Engineer: The target is the Asp23/Gls24 family envelope stress response protein from Agrococcus.

Target sequence: MTEGQQRVECGGRTSISARSLHAIATRLASEAARTRDSDVSLNLSDDNGLLRAAVRLPLAVAPLGQPVMERAHGIRTAITEGMQRFADRAVSAVDVRFEGVNLPQERRVR

Starting binder: MSEDELLKAIIAYLKGNGVKVYEHDGELFFELGEDDNNITFVNIRSLIKIFEEIYDVEGMSEEEILREFKEFFKELVEQ

Co-folded model of the target and the binder:
Amino acid sequence: MTEGQQRVECGGRTSISARSLHAIATRLASEAARTRDSDVSLNLSDDNGLLRAAVRLPLAVAPLGQPVMERAHGIRTAITEGMQRFADRAVSAVDVRFEGVNLPQERRVR
Amino acid sequence: MSEDELLKAIIAYLKGNGVKVYEHDGELFFELGEDDNNITFVNIRSLIKIFEEIYDVEGMSEEEILREFKEFFKELVEQ
């Protein structure tokens, strides 16, 4: 980082650290998944100048009518749109990995 | 049927239906998605645990468990 104050010629654009990008992406994922930041494990990597995200989070018992793919889509959309909006970074891919279990207290009978 | 026996049967079912199964950090996952940029991975043991919370598998035969799992899996994957 060249200094704490941004250069005016850069149009006010701020260079965002890897730590900040990770924090933003984690918050976007946790909000989309309706879980805590601490339940989300996220890795960001470079893919030819674009961001690639690998997200790991618990598999929750869903109400009927929300398949795993719909949950994953929501997370991908939140990260892709949010990183562009809040960090001005394009995302090329979001891999979502469901591992671990969040079980409700009550038991469901079918 | 033990959890390990159920796990092996589910893996065989997934592989027989062309679903990719692989290991990462000592855990087994299957892959969902038809878009190179939208791959979803699901931990198989986690899925079994949810299946066992929804269905009363203790009173079911091995054949019945696998039949019910197939329906559960289809509901989980199909939109």
């Amino acid at each position: 980082m060249t200094e704490g104050q941004q250069r005016v010629e850069c149009g006010g654009r701020t260079s965002i650290s890897a730590r900040s990008l990770h924090a933003i992406a984690t918050r976007l994922a946790s909000e989309a998944a309706r879980t805590r930041d601490s339940d989300v494990s996220l890795n960001l990597s470079d893919d030819n100048g674009l961001l690639r995200a690998a997200v790991r989070l618990p598999l929750a018992v869903a109400p009927l009518g929300q398949p795993v793919m719909e949950r994953a889509h929501g997370i991908r959309t939140a990260i892709t749109e949010g990183m562009q909006r809040f960090a001005d970074r394009a995302v090329s891919a979001v891999d979502v990995r469901f591992e671990g279990v969040n079980l409700p207290q009550e038991r469901r009978v079918r | 049927m033990s959890e390990d026996e159920l796990l092996k049967a589910i893996i065989a079912y997934l592989k027989g239906n062309g679903v990719k199964v692989y290991e990462h950090d000592g855990e087994l996952f299957f892959e969902l998605g038809e878009d190179d940029n939208n791959i979803t991975f699901v931990n198989i043991r986690s899925l079994i645990k949810i299946f066992e919370e929804i269905y009363d598998v203790e009173g079911m035969s091995e054949e019945e468990i696998l039949r019910e799992f197939k329906e559960f899996f289809k509901e989980l994957v199909e939109q």

Analyst: Every structure and every effect on binding here is a computed prediction, not a measurement.

Engineer: Binder E75, in helix 3, only grazes target P67. Could E75H cost the binder some of its grip?

Analyst: No, the predicted grip stays about as before. Histidine is just as marginal against P67, so the starting binder remains the working design.

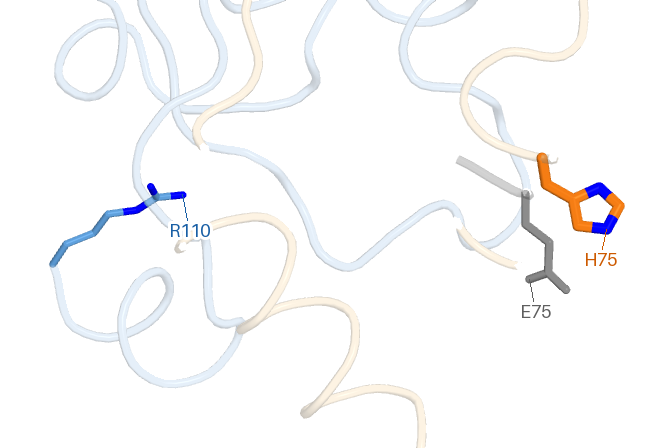
Binder E75H is shown with target R110, with the old side chain gray, the new one orange and the target blue. The close-ups each come from a single predicted structure, whose polar contacts are dashed; the discussion ignores those that don't recur across predictions.

Engineer: Binder E53, in helix 2, rests against target L103. How does E53W compare with the working design in affinity?

Analyst: It is predicted to bind better, and it is kept. Tryptophan retains L103 and adds target V61, P104 and R107. Its broad ring probably covers this largely nonpolar patch better than glutamate can.

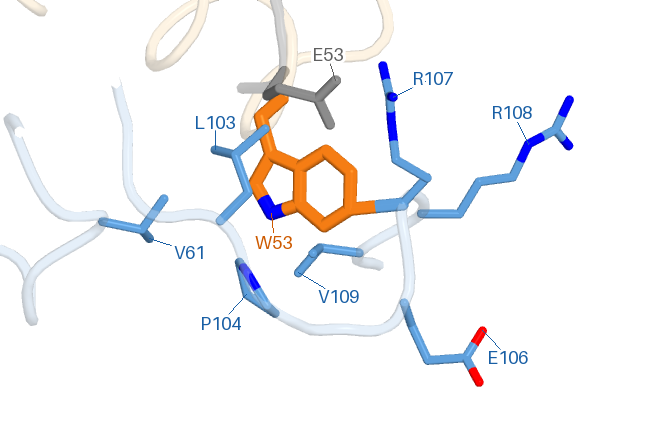
Binder E53W is shown with target V61, L103, P104 and R107.

Engineer: Binder N43, in strand 3, pairs its backbone with target F98 and touches E99, while binder L47, in helix 2, meets target L59. True or false: N43V with L47Y would boost affinity.

Analyst: False; predicted affinity drops sharply, and both are discarded. The binder cannot be placed reliably, so no new contacts explain the loss, and either substitution could be responsible.

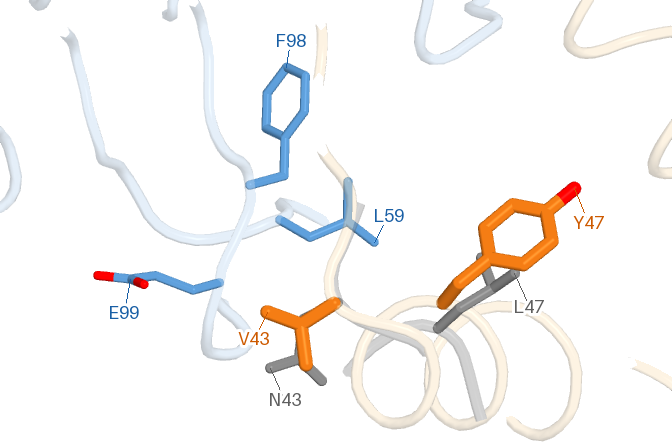
Binder N43V and L47Y are shown with target L59, F98 and E99.

Engineer: Binder F29, in strand 2, lies against target R97 and E99, and binder N43 also touches E99. Could F29K with N43F loosen the grip?

Analyst: Yes, the modelled grip loosens greatly. Binder F43 keeps the backbone pairing and touches R97 and E99, but the lysine puts a positive charge near R97. Repulsion is plausible, though the bulkier residue at 43 may also matter.

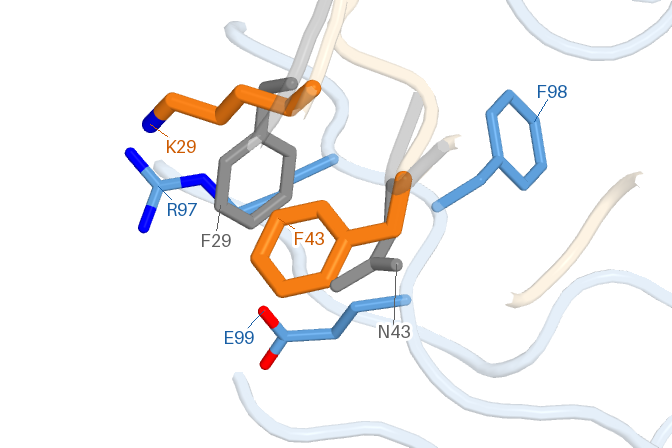
Binder F29K and N43F are shown with target R97, F98 and E99.

Engineer: Binder I39, in strand 3, pairs its backbone with target V96. How does the I39T variant compare?

Analyst: It closely matches the working design in predicted affinity and is not adopted. Threonine keeps the pairing and bonds through its backbone to target D95, neither of which requires a particular side chain.

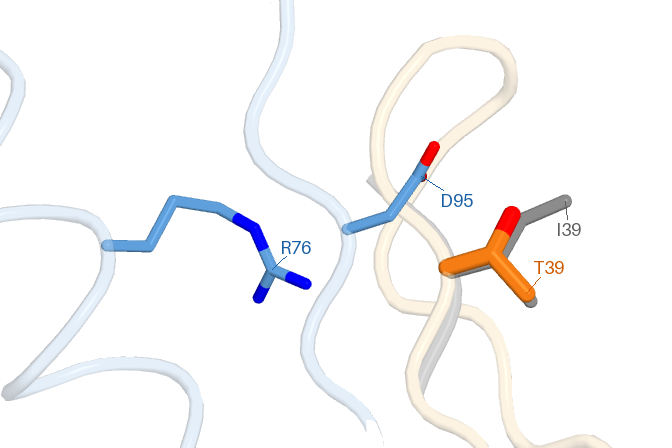
Binder I39T is shown with target R76 and D95.

Engineer: Binder L76, in helix 3, touches target V68 and bonds with it backbone to backbone. True or false: L76F would raise affinity.

Analyst: True, predicted affinity rises greatly, and F76 joins W53 in the working design. The ring also reaches target L59 and V61, and binder V77 gains backbone bonds to target V68 and M69, although binder I50 loses target V101. Phenylalanine likely fills a hydrophobic hollow and helps seat the end of the helix.

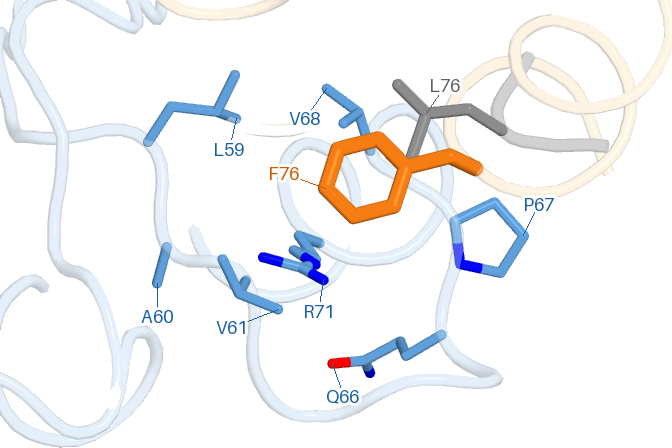
Binder L76F is shown with target L59, V61 and V68.

Engineer: Binder I50, in helix 2, now sits against target L59, A60 and V61. Could I50M weaken the hold?

Analyst: Yes, the predicted hold weakens, so isoleucine stays. Methionine trades target A60 for V101. Among other shifts, binder F76 loses target V61 and binder Y22 loses its hydrogen bond to target R97. The longer, more flexible chain may unsettle the neighbouring packing.

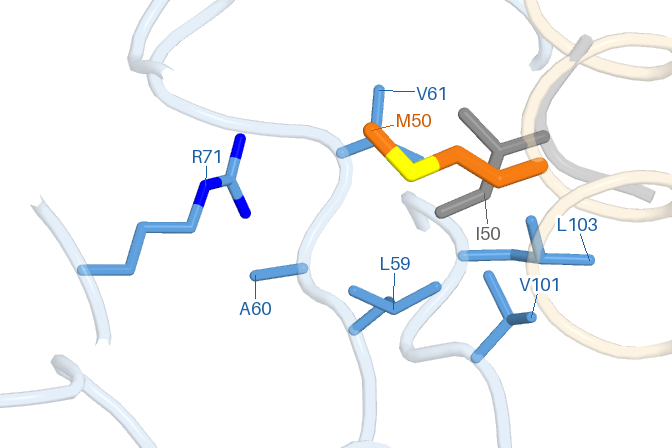
Binder I50M is shown with target L59, A60, V61 and V101.

Engineer: Binder L32, in strand 2, contacts target M69. Binder S46, in helix 2, touches target L59 and bonds to the backbone of G100. How does L32D with S46F compare?

Analyst: It falls far short of the working design in predicted affinity. Aspartate still meets M69, while phenylalanine lies on target E99, G100 and V101 without serine's hydrogen bond. Either that lost bond or a charge against nonpolar methionine could be costly.

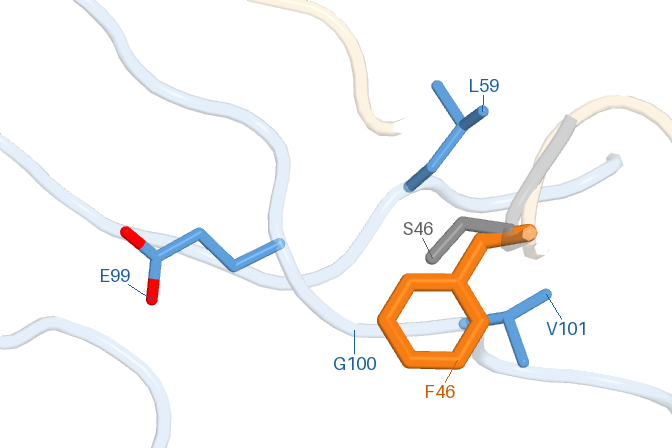
Binder S46F is shown with target L59, E99, G100 and V101.

Engineer: Binder F41, in strand 3, pairs with the backbone of target V96 and F98 and leans on D95 and R97. True or false: F41Y would boost affinity.

Analyst: False; computed affinity stays level, and F41 remains. Tyrosine makes the same contacts, so its hydroxyl appears to add nothing.

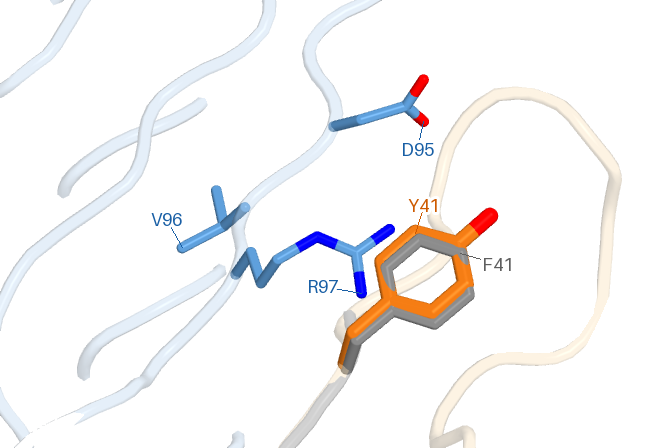
Binder F41Y is shown with target D95, V96 and R97.

Engineer: Next along the strand, binder V42 lightly brushes target L59, V68 and F98. Could V42W cost some grip?

Analyst: Yes, the predicted grip is far weaker, and no dependable bound arrangement emerges. Tryptophan may simply be too large, since light contact need not mean there is room to spare.

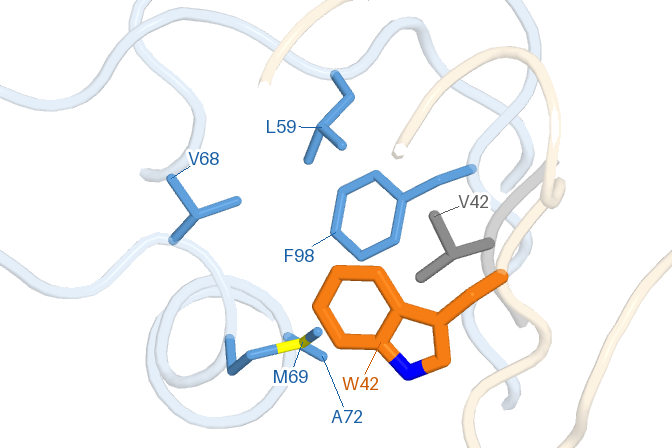
Binder V42W is shown with target L59, V68, M69, A72 and F98.

Engineer: Binder G33, in a loop, scarcely reaches target M69, and the backbone of binder I39 bonds to target D95 and V96. Where does G33V with I39T stand?

Analyst: About even with the working design in predicted affinity, so neither is kept. Valine finds no lasting contact, and threonine's backbone bonds to target R76 and V96. Binder E34 picks up target H73 and binder T40 picks up V96, with no evident benefit.

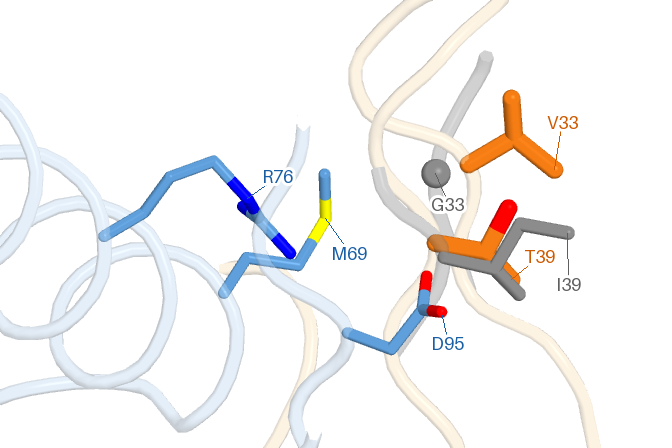
Binder G33V and I39T are shown with target M69, R76 and D95.

Engineer: Binder E78, in helix 3, skims target P67 and M69. True or false: E78V would strengthen binding.

Analyst: False; expected affinity is essentially unchanged, and E78 stays. Valine settles against M69 and binder F76 reaches target L64, but this extra packing seems too peripheral to matter.

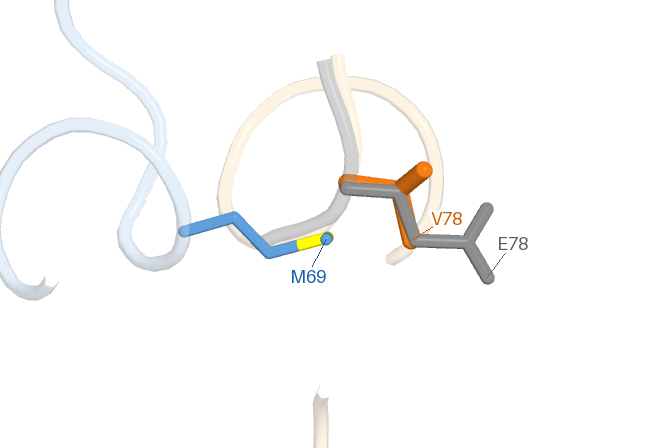
Binder E78V is shown with target M69.

Engineer: Binder E52, in helix 2, has only faint contact with target R107. Could E52R loosen the grip?

Analyst: No, the modelled grip holds without improving, so E52 stays. Arginine has no persistent target contact, which may be why the charge reversal is tolerated.

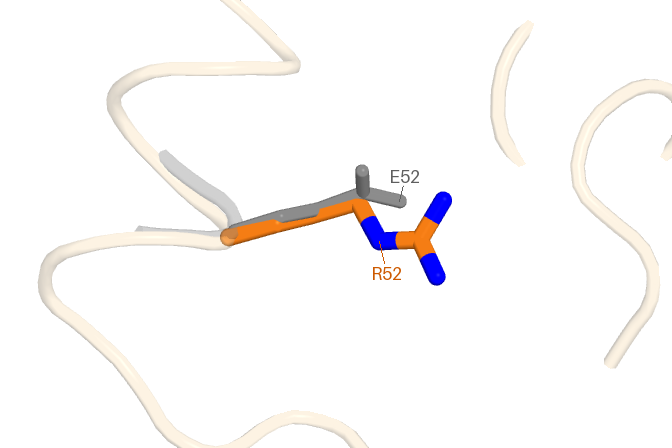
Binder E52R is shown with no target residue near enough to draw.

Engineer: Binder F76 nestles against target L59, V61 and V68. How does F76V compare with the working design?

Analyst: It is predicted to bind far less well. Valine keeps the backbone bond to V68 but loses the packing, and binder V77 loses its backbone bonds to target V68 and M69. The order of phenylalanine, then leucine, then valine suggests that this site rewards hydrophobic reach.

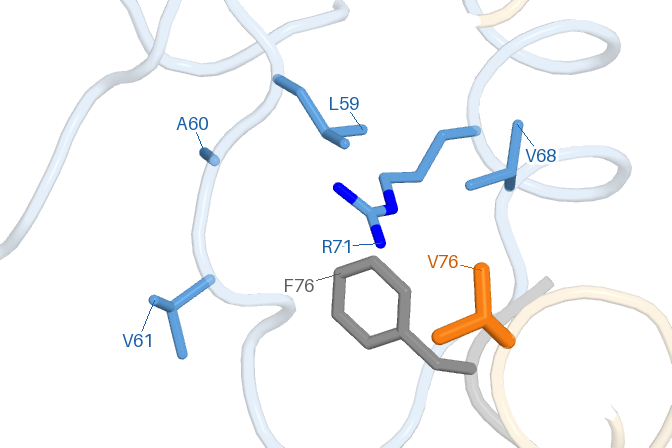
Binder F76V is shown with target L59, V61 and V68.

Engineer: Binder I39 holds target D95 and V96 through its backbone. True or false: I39V would boost affinity.

Analyst: False; predicted affinity stays level, and the working design is unchanged. The same bonds persist, so isoleucine's extra carbon appears dispensable.

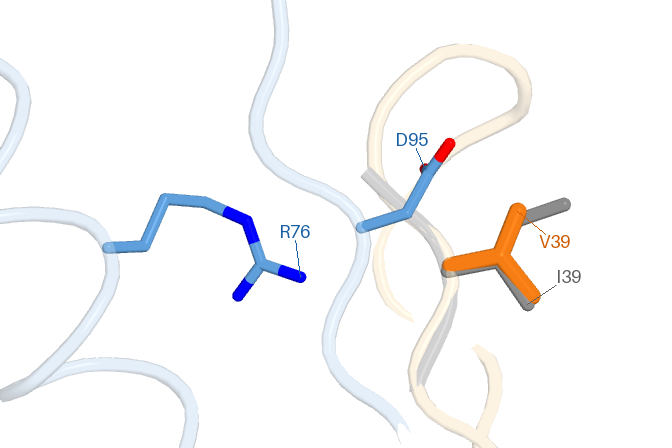
Binder I39V is shown with target R76 and D95.

Engineer: Binder N38, in the loop before strand 3, lies against target R76 and hydrogen-bonds to it and to the backbone of V94. Binder I39 bonds to target D95 and V96. Could N38Q with I39T cost some grip?

Analyst: No, the predicted grip tightens, and both are kept. Glutamine retains those contacts and adds target A93. Threonine adds a side-chain bond to D95 and a backbone bond to R76. The backbone of binder N37 gains target R52, while binder Y22 and W53 lose target R97 and R107 respectively. I39T alone was neutral earlier, so the longer glutamine may help this polar network form, but N38Q has no separate test.

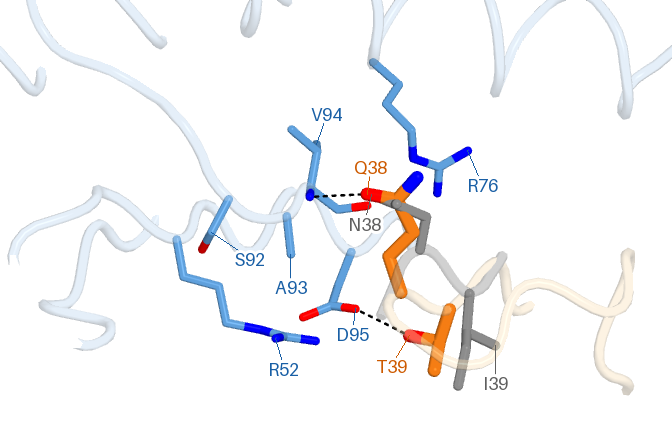
Binder N38Q and I39T are shown with target R52, R76, A93, V94 and D95.

Engineer: In helix 2, binder I50 presses on target L59 and V61, while binder I54 just reaches target L64. How does I50V with I54A compare?

Analyst: It falls short of the working design in predicted affinity. Valine keeps only L59, and alanine grazes target R110. Binder F76 loses V61 and binder T39 loses its side-chain bond to target D95, despite new contacts with target R107 elsewhere. Thinner packing around V61 is a likely cause, though either substitution could contribute.

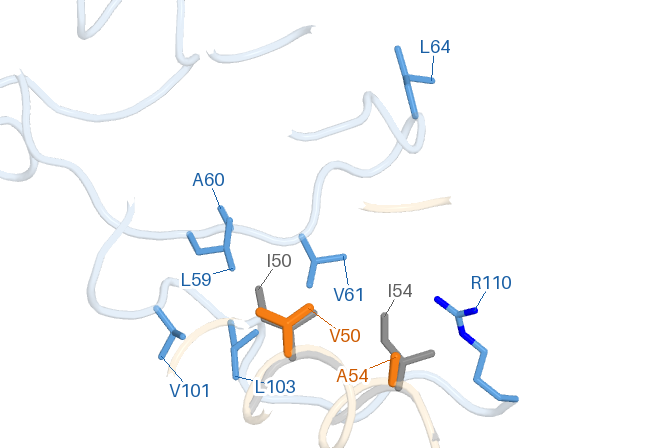
Binder I50V and I54A are shown with target L59, V61, L64 and R110.

Engineer: Binder F29 still rests on target R97 and E99. True or false: F29H would raise affinity.

Analyst: False; computed affinity is about the same, and F29 stays. Histidine touches and hydrogen-bonds to R97, perhaps offsetting lost contacts with target E99, D95 and L59. Unlike lysine, it offers a flat, mostly uncharged ring beside the arginine.

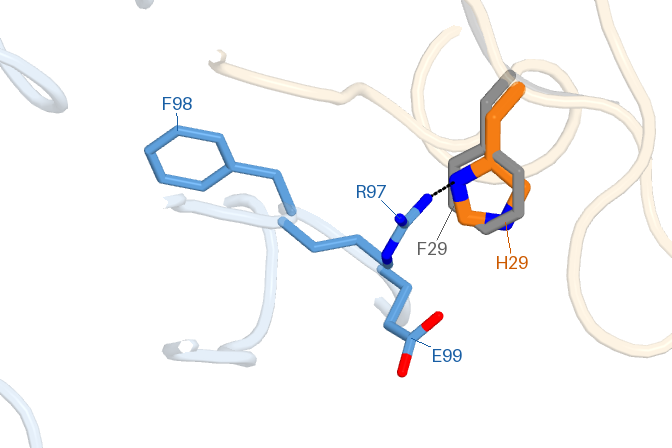
Binder F29H is shown with target R97, F98 and E99.

Engineer: Binder E75 remains at the fringe of target P67. Could E75V weaken the hold?

Analyst: No, the predicted hold is much as before, and the substitution is not kept. Valine hardly meets P67 either, so this position seems to contribute little.

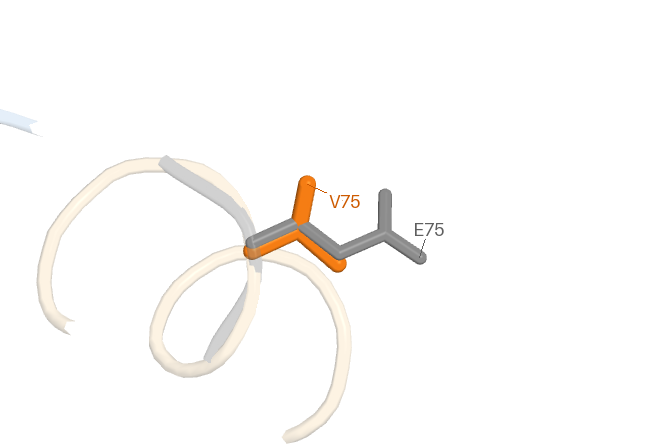
Binder E75V is shown with no target residue close enough to include.

Engineer: Which design is best overall?

Analyst: The one carrying N38Q, I39T, E53W and L76F. It is predicted to bind far better than the start, with a confidently modelled interface.

Final binder: MSEDELLKAIIAYLKGNGVKVYEHDGELFFELGEDDNQTTFVNIRSLIKIFEWIYDVEGMSEEEILREFKEFFKEFVEQ

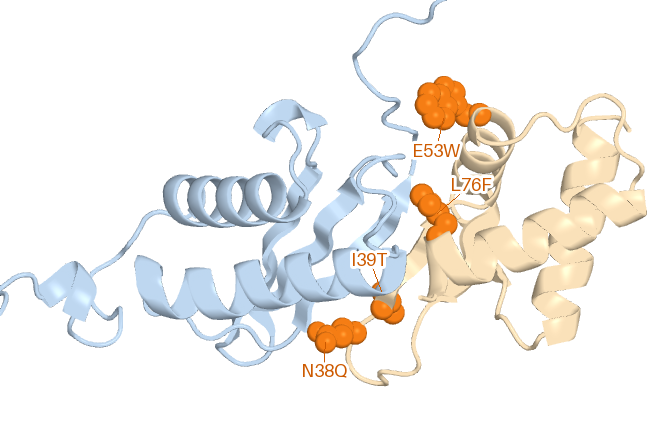
The whole final complex is shown with the target pale blue, the binder pale orange and the side chains that differ from the start as orange spheres.

Engineer: What does this target want from a binder?

Analyst: The predictions favor a paired strand with well-fitted hydrophobic packing beside it. Binder T39, F41 and N43 pair their backbones with target V96 and F98, and conservative substitutions at 39 and 41 are tolerated. Where the strand begins, polar side chains suit the site: binder Q38 and T39, favored as a pair, bond to target R76, V94 and D95, and binder T40 also bonds to R76.

The clearest single gain comes from phenylalanine at binder 76, against target L59, V61 and V68. Isoleucine at binder 50 shares that patch, and tryptophan at binder 53 extends the cover to target L103 and P104. The favored design also keeps a ring at binder 29 beside target R97, leucine at binder 32 on target M69, and a small hydrogen-bonding serine at binder 46 by target G100.

The predictions argue against shrinking binder 76, putting methionine at 50 or putting tryptophan at 42. They also disfavor N43V with L47Y, F29K with N43F, L32D with S46F, and I50V with I54A, though the blame within each pair is unresolved. Substitutions at fringe binder positions 52, 75 and 78 make little predicted difference.